Designing a nanobody against a Sphingomonas PepSY domain-containing protein

The target is a PepSY domain-containing protein from Sphingomonas, or possibly one domain of it: MNFDRAGWAAERGNYDGESRRGGMVAQLDDAGITVGAARETVRSLLGEPDSTGPAADIYFLGRSATGPSFETYRIDYDSAGKVRAARVQRS

The starting binder is a nanobody of 124 residues: QVQLVESGGGSVQAGGSLRLSCAASGSIFSIYTMAWFRQAPGKGREGVAVIGSSTYYADAVKGRFTISQDNAKNTLYLQMNSLKPEDTAMYYCAAADLKALGPLLLHEEFWHYWGQGTQVTVSS

Predicted structure:
């Protein structure tokens, strides 16, 4: 299944309900979000993060199916600006 | 580089007041959204107040706590009035480059810079 970039972008700012982003995470590795990928490549593919720090970008993925908690996709970068890890975090 | 150092914590009787300060390095307040978080023993770290383009408060502290900042002094404040034993916690200053996240601003996952914390203890 190919990554739906337009569908991902359309969910930006959707913080109050369900989001399609959670169902798209499985395609991100094949789309190029892998260890060693450049931060610019991540930003080009996923757009502007919901939160950004010197070594991390965070994307909101929507509410948990089982309660009020939510999920985020956190991408950590090394000192050269390359992906060190990318993972889903549940609140 | 961002450094955050909290002060002003202490012990107080219920109904009392405390004012917390967070000294920040650099020109942080013109760029970053600032917040106070707290963590009681055995609990997760929870948002207390956020100051940015708008001000947000956790329901538990609305009407009792006021967040403010002084850009000239690079200092964030939390005025805490009508303190309750339930307010006992380690209080942390936090900063991040954030988008408008609505209620999500009170969740620690989105904050990237943290101080070491200052303890507030409220006795009955």

Residues are numbered sequentially along each chain, without an antibody numbering scheme. All structures and changes in binding described here are computed, and none has been measured.

The site lies mostly on the target's beta strands. Target D50, S51 and T52 offer backbone hydrogen bonds, while I58, F60, F70 and T72 form a largely nonpolar surface. The target's loops add R12, Y15, E48 and P54. The nanobody engages this site through CDR3, its third binding loop. Each mutant is built on and compared with the incumbent, the best design so far, and every replacement is in the binder.

Q: What does K99R do?

A: K99R is expected to enhance affinity, and it becomes the incumbent. Arginine keeps the lysine's backbone hydrogen bond to target D50, rests against that residue and adds a salt bridge with target E48. It also contacts the target's positively charged R12, but pairing with the acid probably outweighs that repulsion.

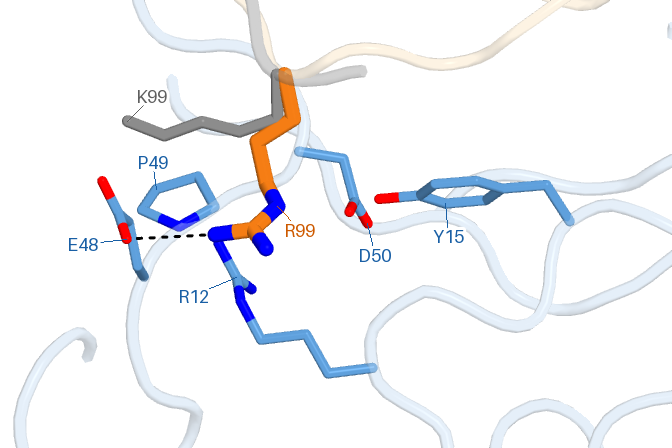
K99R, with the old side chain in gray, the new one in orange and target R12, Y15, E48, P49 and D50 in blue. Each close-up shows one of several predicted models, with close polar atoms joined by dashes; the text counts only contacts that most of the models share.

Q: How does L101P fare?

A: L101P is expected to reduce affinity, so leucine stays. The leucine touches target Y15 and D50, whereas proline reaches only Y15, which binder A100 now meets too. Proline restricts the backbone, and that may suit this version of the loop poorly.

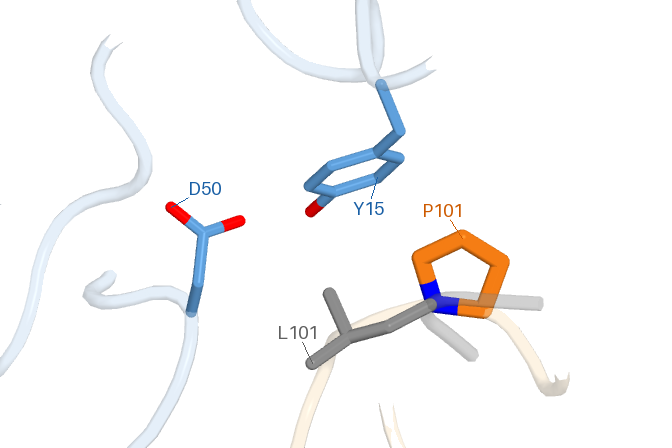
L101P beside target Y15 and D50.

Q: What happens with R99E?

A: A large reduction in affinity is expected, and arginine is retained. Glutamate puts a negative charge where arginine sits beside target E48 and D50, so repulsion is a plausible cause. The mutant cannot be placed reliably on the target, which leaves its contacts unknown.

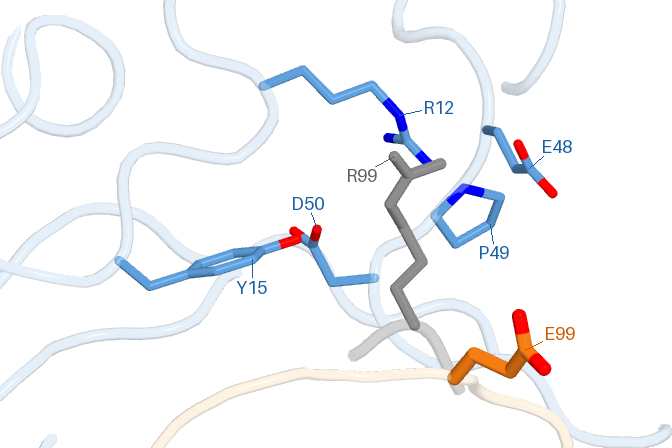
R99E laid onto the earlier design's pose, near target R12, Y15, E48 and D50.

Q: What about D97Q/E109Q?

A: This pair is expected to enhance affinity and is carried forward. Binder Q97 keeps the contact and backbone hydrogen bond with target T52, and Q109 still lies against target F70, so these contacts do not explain the gain. Shedding negative charge near an acidic part of the target may help, though neither replacement can be credited alone.

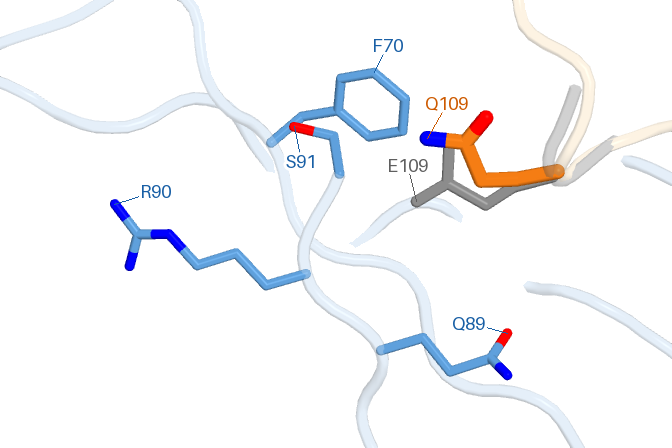
E109Q with target F70, Q89, R90 and S91.

Q: What is the effect of L98I?

A: The expected effect is reduced affinity, and the incumbent stands. Leucine rests on target S51, while isoleucine only grazes S51 and D50. Next door, binder R99 loses a hydrogen bond to target Y15 and a salt bridge with D50, both present in the incumbent. Branching closer to the backbone may shift the loop in this setting.

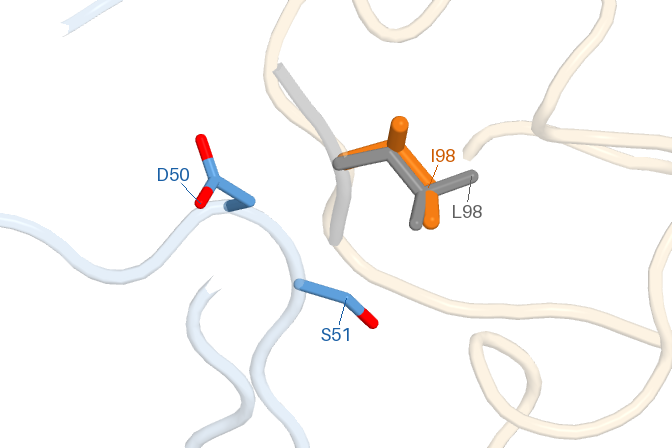
L98I next to target D50 and S51.

Q: How does R99Q/L104A compare?

A: It is expected to reduce affinity sharply and is set aside. No dependable bound arrangement emerges. Glutamine lacks the charge that pairs with target E48 and D50, and alanine lacks the bulk with which leucine covers target Y15, F60 and F70. Either loss could be responsible.

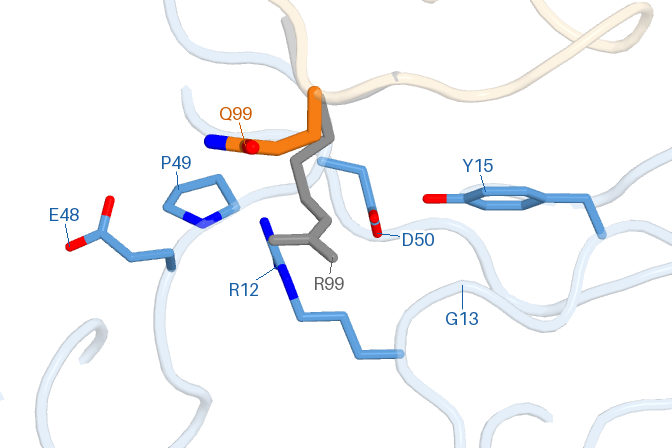
R99Q among target R12, Y15, E48 and D50.

Q: What comes of L101F?

A: Affinity is expected to fall steeply, so the incumbent is unchanged. Phenylalanine keeps leucine's contact with target Y15 but not with D50. Binder A100 gains contact with Y15 and a backbone hydrogen bond to D50, while R99 loses its hydrogen bond to the former and its salt bridge with the latter. The bulky ring seems to force an unfavorable rearrangement.

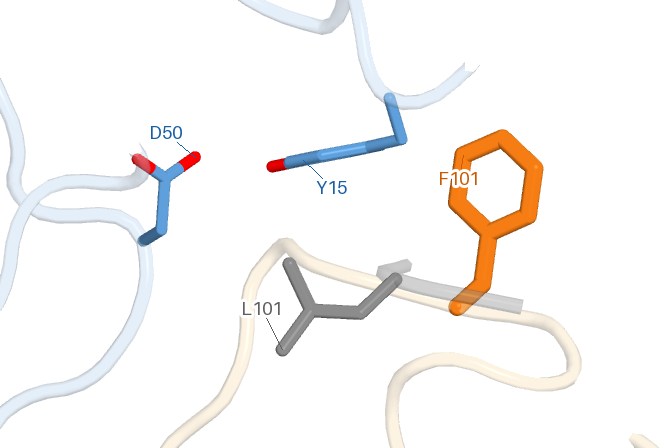
L101F with target Y15 and D50.

Q: What does Y113E change?

A: Y113E is expected to enhance affinity and joins the incumbent. Glutamate touches target P54, as tyrosine does. The differences lie nearby, where binder F110 reaches target F60 and binder H112 gains a hydrogen bond to the backbone of target T52. The benefit may therefore come from how these neighbors settle.

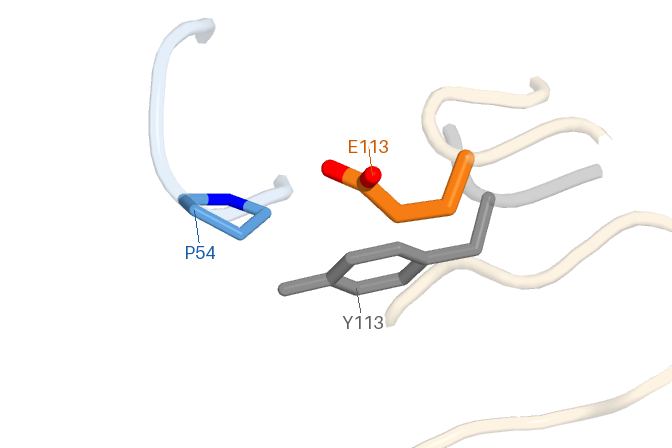
Y113E beside target P54.

Q: How does L98T/R99W turn out?

A: The pair is expected to reduce affinity greatly and is dropped. Threonine only skims target D50 and S51, giving up leucine's closer fit on S51. Tryptophan keeps the backbone hydrogen bond to target D50 and meets T52, but loses arginine's salt bridges and its bond to Y15. Binder H112 also loses its bond to the T52 backbone. The missing positive charge is a likely contributor, although this mutant does not isolate it.

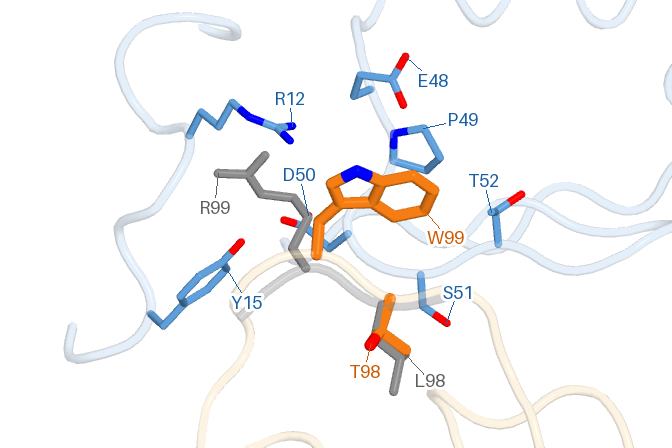
L98T/R99W near target R12, Y15, E48, D50, S51 and T52.

Q: What does L98I do with E113 in place?

A: L98I is again expected to reduce affinity, and leucine remains. This time isoleucine holds the contact with target S51, and binder A100 and L101 gain interactions with target Y15 and D50, respectively. However, R99 loses its Y15 hydrogen bond and D50 salt bridge, and binder H112 its bond to the target T52 backbone. The cost appears to be indirect.

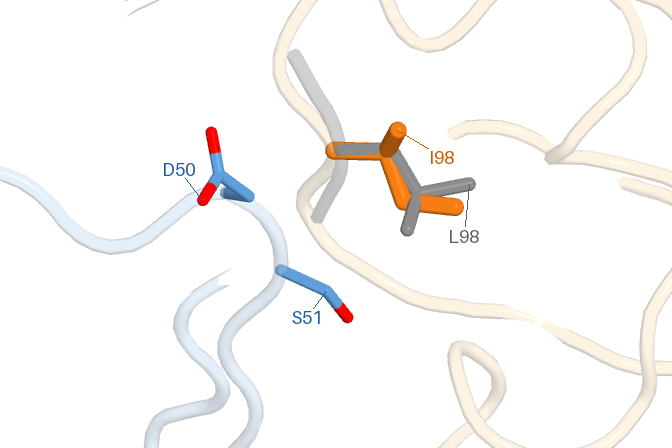
L98I with target D50 and S51.

Q: And L101P on the current incumbent?

A: Here it is expected to reduce affinity strongly, and it is not kept. Proline touches target Y15 just as leucine does, and binder A100 gains a contact there. Binder R99 loses its Y15 hydrogen bond and D50 salt bridge, and F110 slips off target I58, suggesting a disturbance that spreads along the loop.

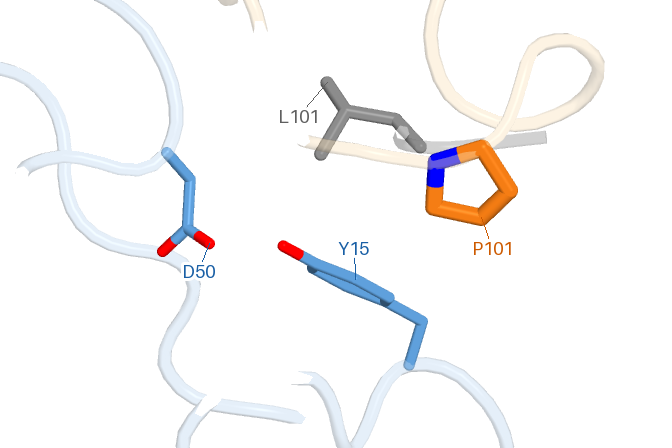
L101P near target Y15 and D50.

Q: What follows from Y32L/A100M/F110D/H112Y?

A: Much lower affinity is expected, so the incumbent stays. The mutant has no trustworthy modelled position. In the incumbent, Y32 in CDR1 and A100 only brush target P54 and Y15, respectively. By contrast, F110 sits among target I58, F60, F70 and T72, and H112 hydrogen bonds to target S51 and T52. Putting a charged aspartate on that nonpolar surface is probably costly, but the effects cannot be separated.

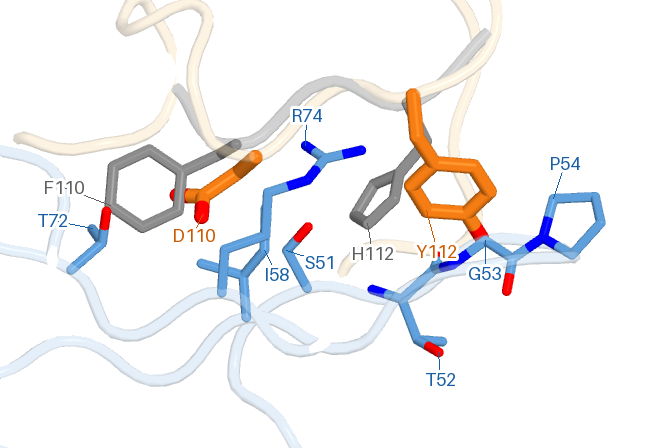
F110D/H112Y laid onto the earlier design's pose, with target S51, T52, I58, T72 and R74.

Q: Where does L98Q/L101I/Q109N/E113L lead?

A: This set is expected to reduce affinity substantially and is discarded. The replaced residues touch target S51, Y15, F70, S91 and P54, so the changes span much of the site. Without a reliable structure for the complex, the contacts cannot say which replacement matters.

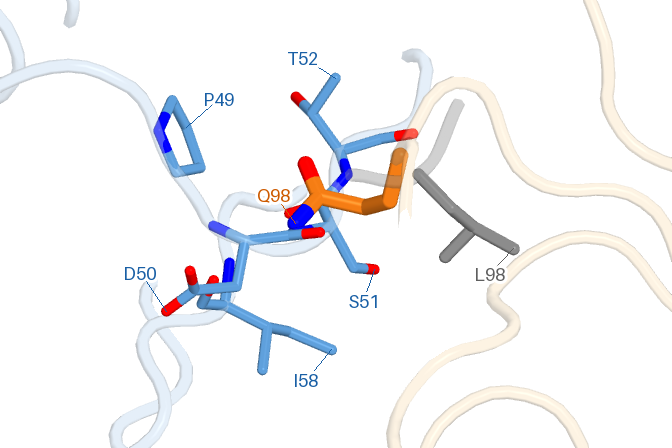
L98Q laid onto the earlier design's pose, beside target P49, D50, S51, T52 and I58.

Q: What is the result of A96G/A100L/L101P?

A: Together these replacements are expected to enhance affinity, making a new incumbent. Binder G96 stays at the fringe, near target T52. L100 makes fuller contact with target Y15 than alanine does, and P101 keeps its place against the same residue. Binder R99 now bonds to Y15 through its backbone instead of its side chain, and loses its close fit and salt bridge with target D50. Since proline alone fares poorly in earlier mutants, a flexible glycine or a neighboring leucine may be what accommodates it.

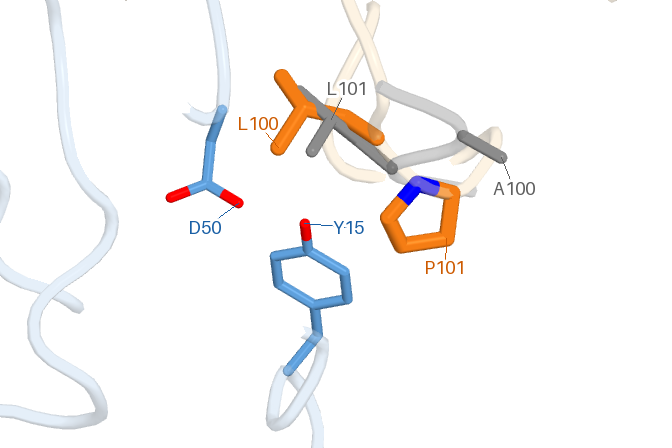
A100L/L101P beside target Y15 and D50.

Q: How does L98F/F110N/H112F perform?

A: It is expected to reduce affinity by a wide margin and is left behind. Binder F98 still meets target S51. N110 makes only glancing contact with the surface that phenylalanine covers, and loses the backbone hydrogen bond to S51. F112 occupies histidine's place and reaches target R74, but forms none of its hydrogen bonds. These losses probably outweigh the new contacts made by binder R99 and Q109.

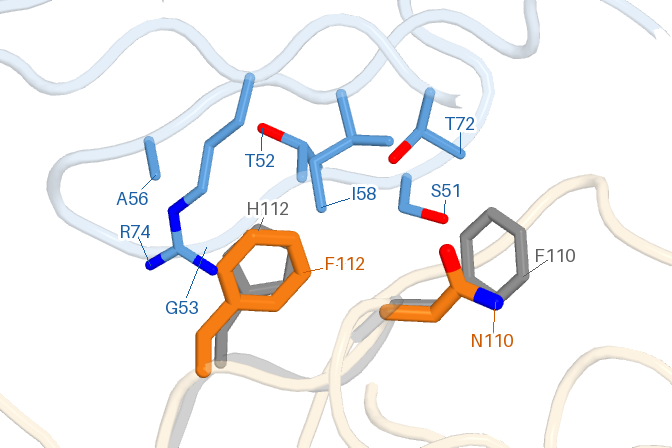
F110N/H112F among target S51, T52, G53, A56, I58, T72 and R74.

Q: What does L98I/E108A/W111Y/E113L bring?

A: Enhanced affinity is expected, and this mutant takes over as the incumbent. Binder I98 and L113 maintain the contacts with target S51 and P54, while A108 and Y111 have no lasting hold on the target. Elsewhere, R99 regains its salt bridge with target E48, Q109 hydrogen bonds to target T72, and F110 settles against S51 as H112 eases away. Removing more negative charge may help. The gain belongs to the whole set and does not show that isoleucine itself is favorable.

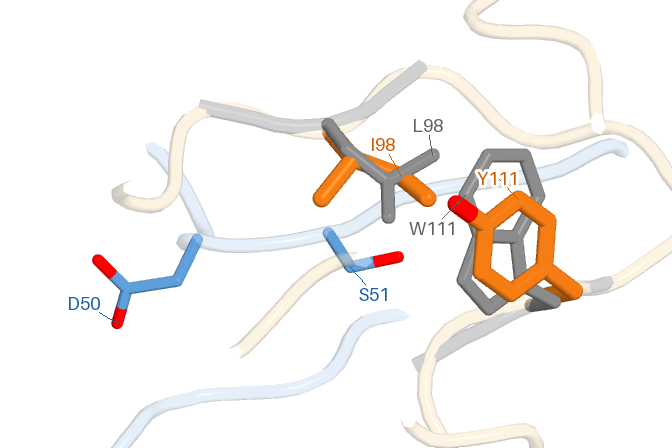
L98I/W111Y with target D50 and S51.

Q: What happens with H112T?

A: H112T is expected to reduce affinity severely, so histidine stays. Histidine hydrogen bonds to target S51 and fits against T52, G53, A56 and I58, whereas threonine touches only G53. It is probably too short to fill the space, and added contacts from binder Q109 and F110 do not make up for it.

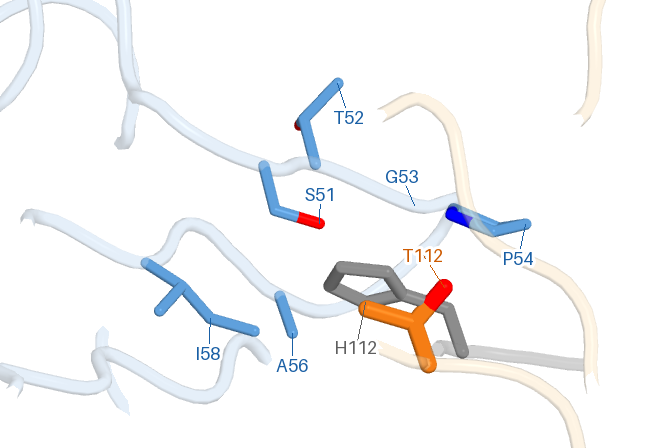
H112T near target S51, T52, G53, P54, A56 and I58.

The best design overall carries A96G/D97Q/L98I/K99R/A100L/P101 in the first part of CDR3, the proline coming from L101P, and E108A/E109Q/W111Y/Y113L in the second. It is predicted to bind far better than the starting nanobody, and its interface is modelled with confidence.

Its sequence is: QVQLVESGGGSVQAGGSLRLSCAASGSIFSIYTMAWFRQAPGKGREGVAVIGSSTYYADAVKGRFTISQDNAKNTLYLQMNSLKPEDTAMYYCAAGQIRLPGPLLLHAQFYHLWGQGTQVTVSS

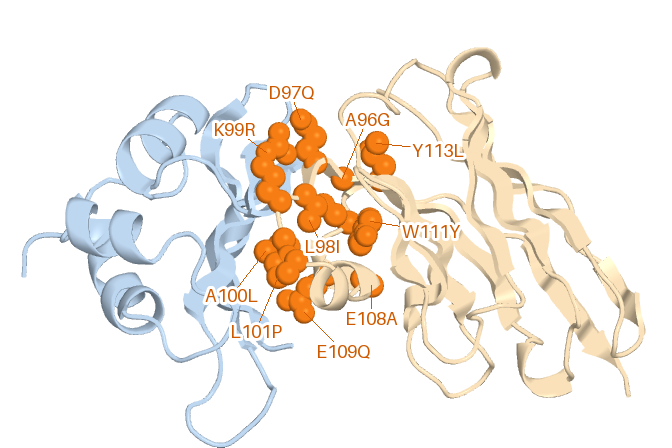
The whole final complex, with the target in pale blue, the binder in pale orange and side chains that differ from the start as orange spheres.

Against this target, the predictions favor a CDR3 that pairs its backbone with target T52 and D50 through positions 97 and 99. Arginine is the preferred side chain tried at 99, where it can reach target E48. Histidine at 112 combines a hydrogen bond to target S51 with a fit against the strand residues around it. Single replacements support both choices.

The models also favor nonpolar cover, with binder F110 over target I58, F70 and T72, L104 among target Y15, F60 and F70, and L100 with P101 against Y15. The evidence for these comes from contacts and combined replacements. Fewer acidic residues generally seem helpful, though position 113 accepts either glutamate or leucine beside target P54.

The predictions argue against removing or reversing the positive charge at 99, placing phenylalanine at 101 or shortening 112 to threonine, and against combinations with a small polar residue at 110. Isoleucine at 98 and proline at 101 depend on context: each is expected to reduce affinity when introduced alone, yet each belongs to a combination expected to enhance it.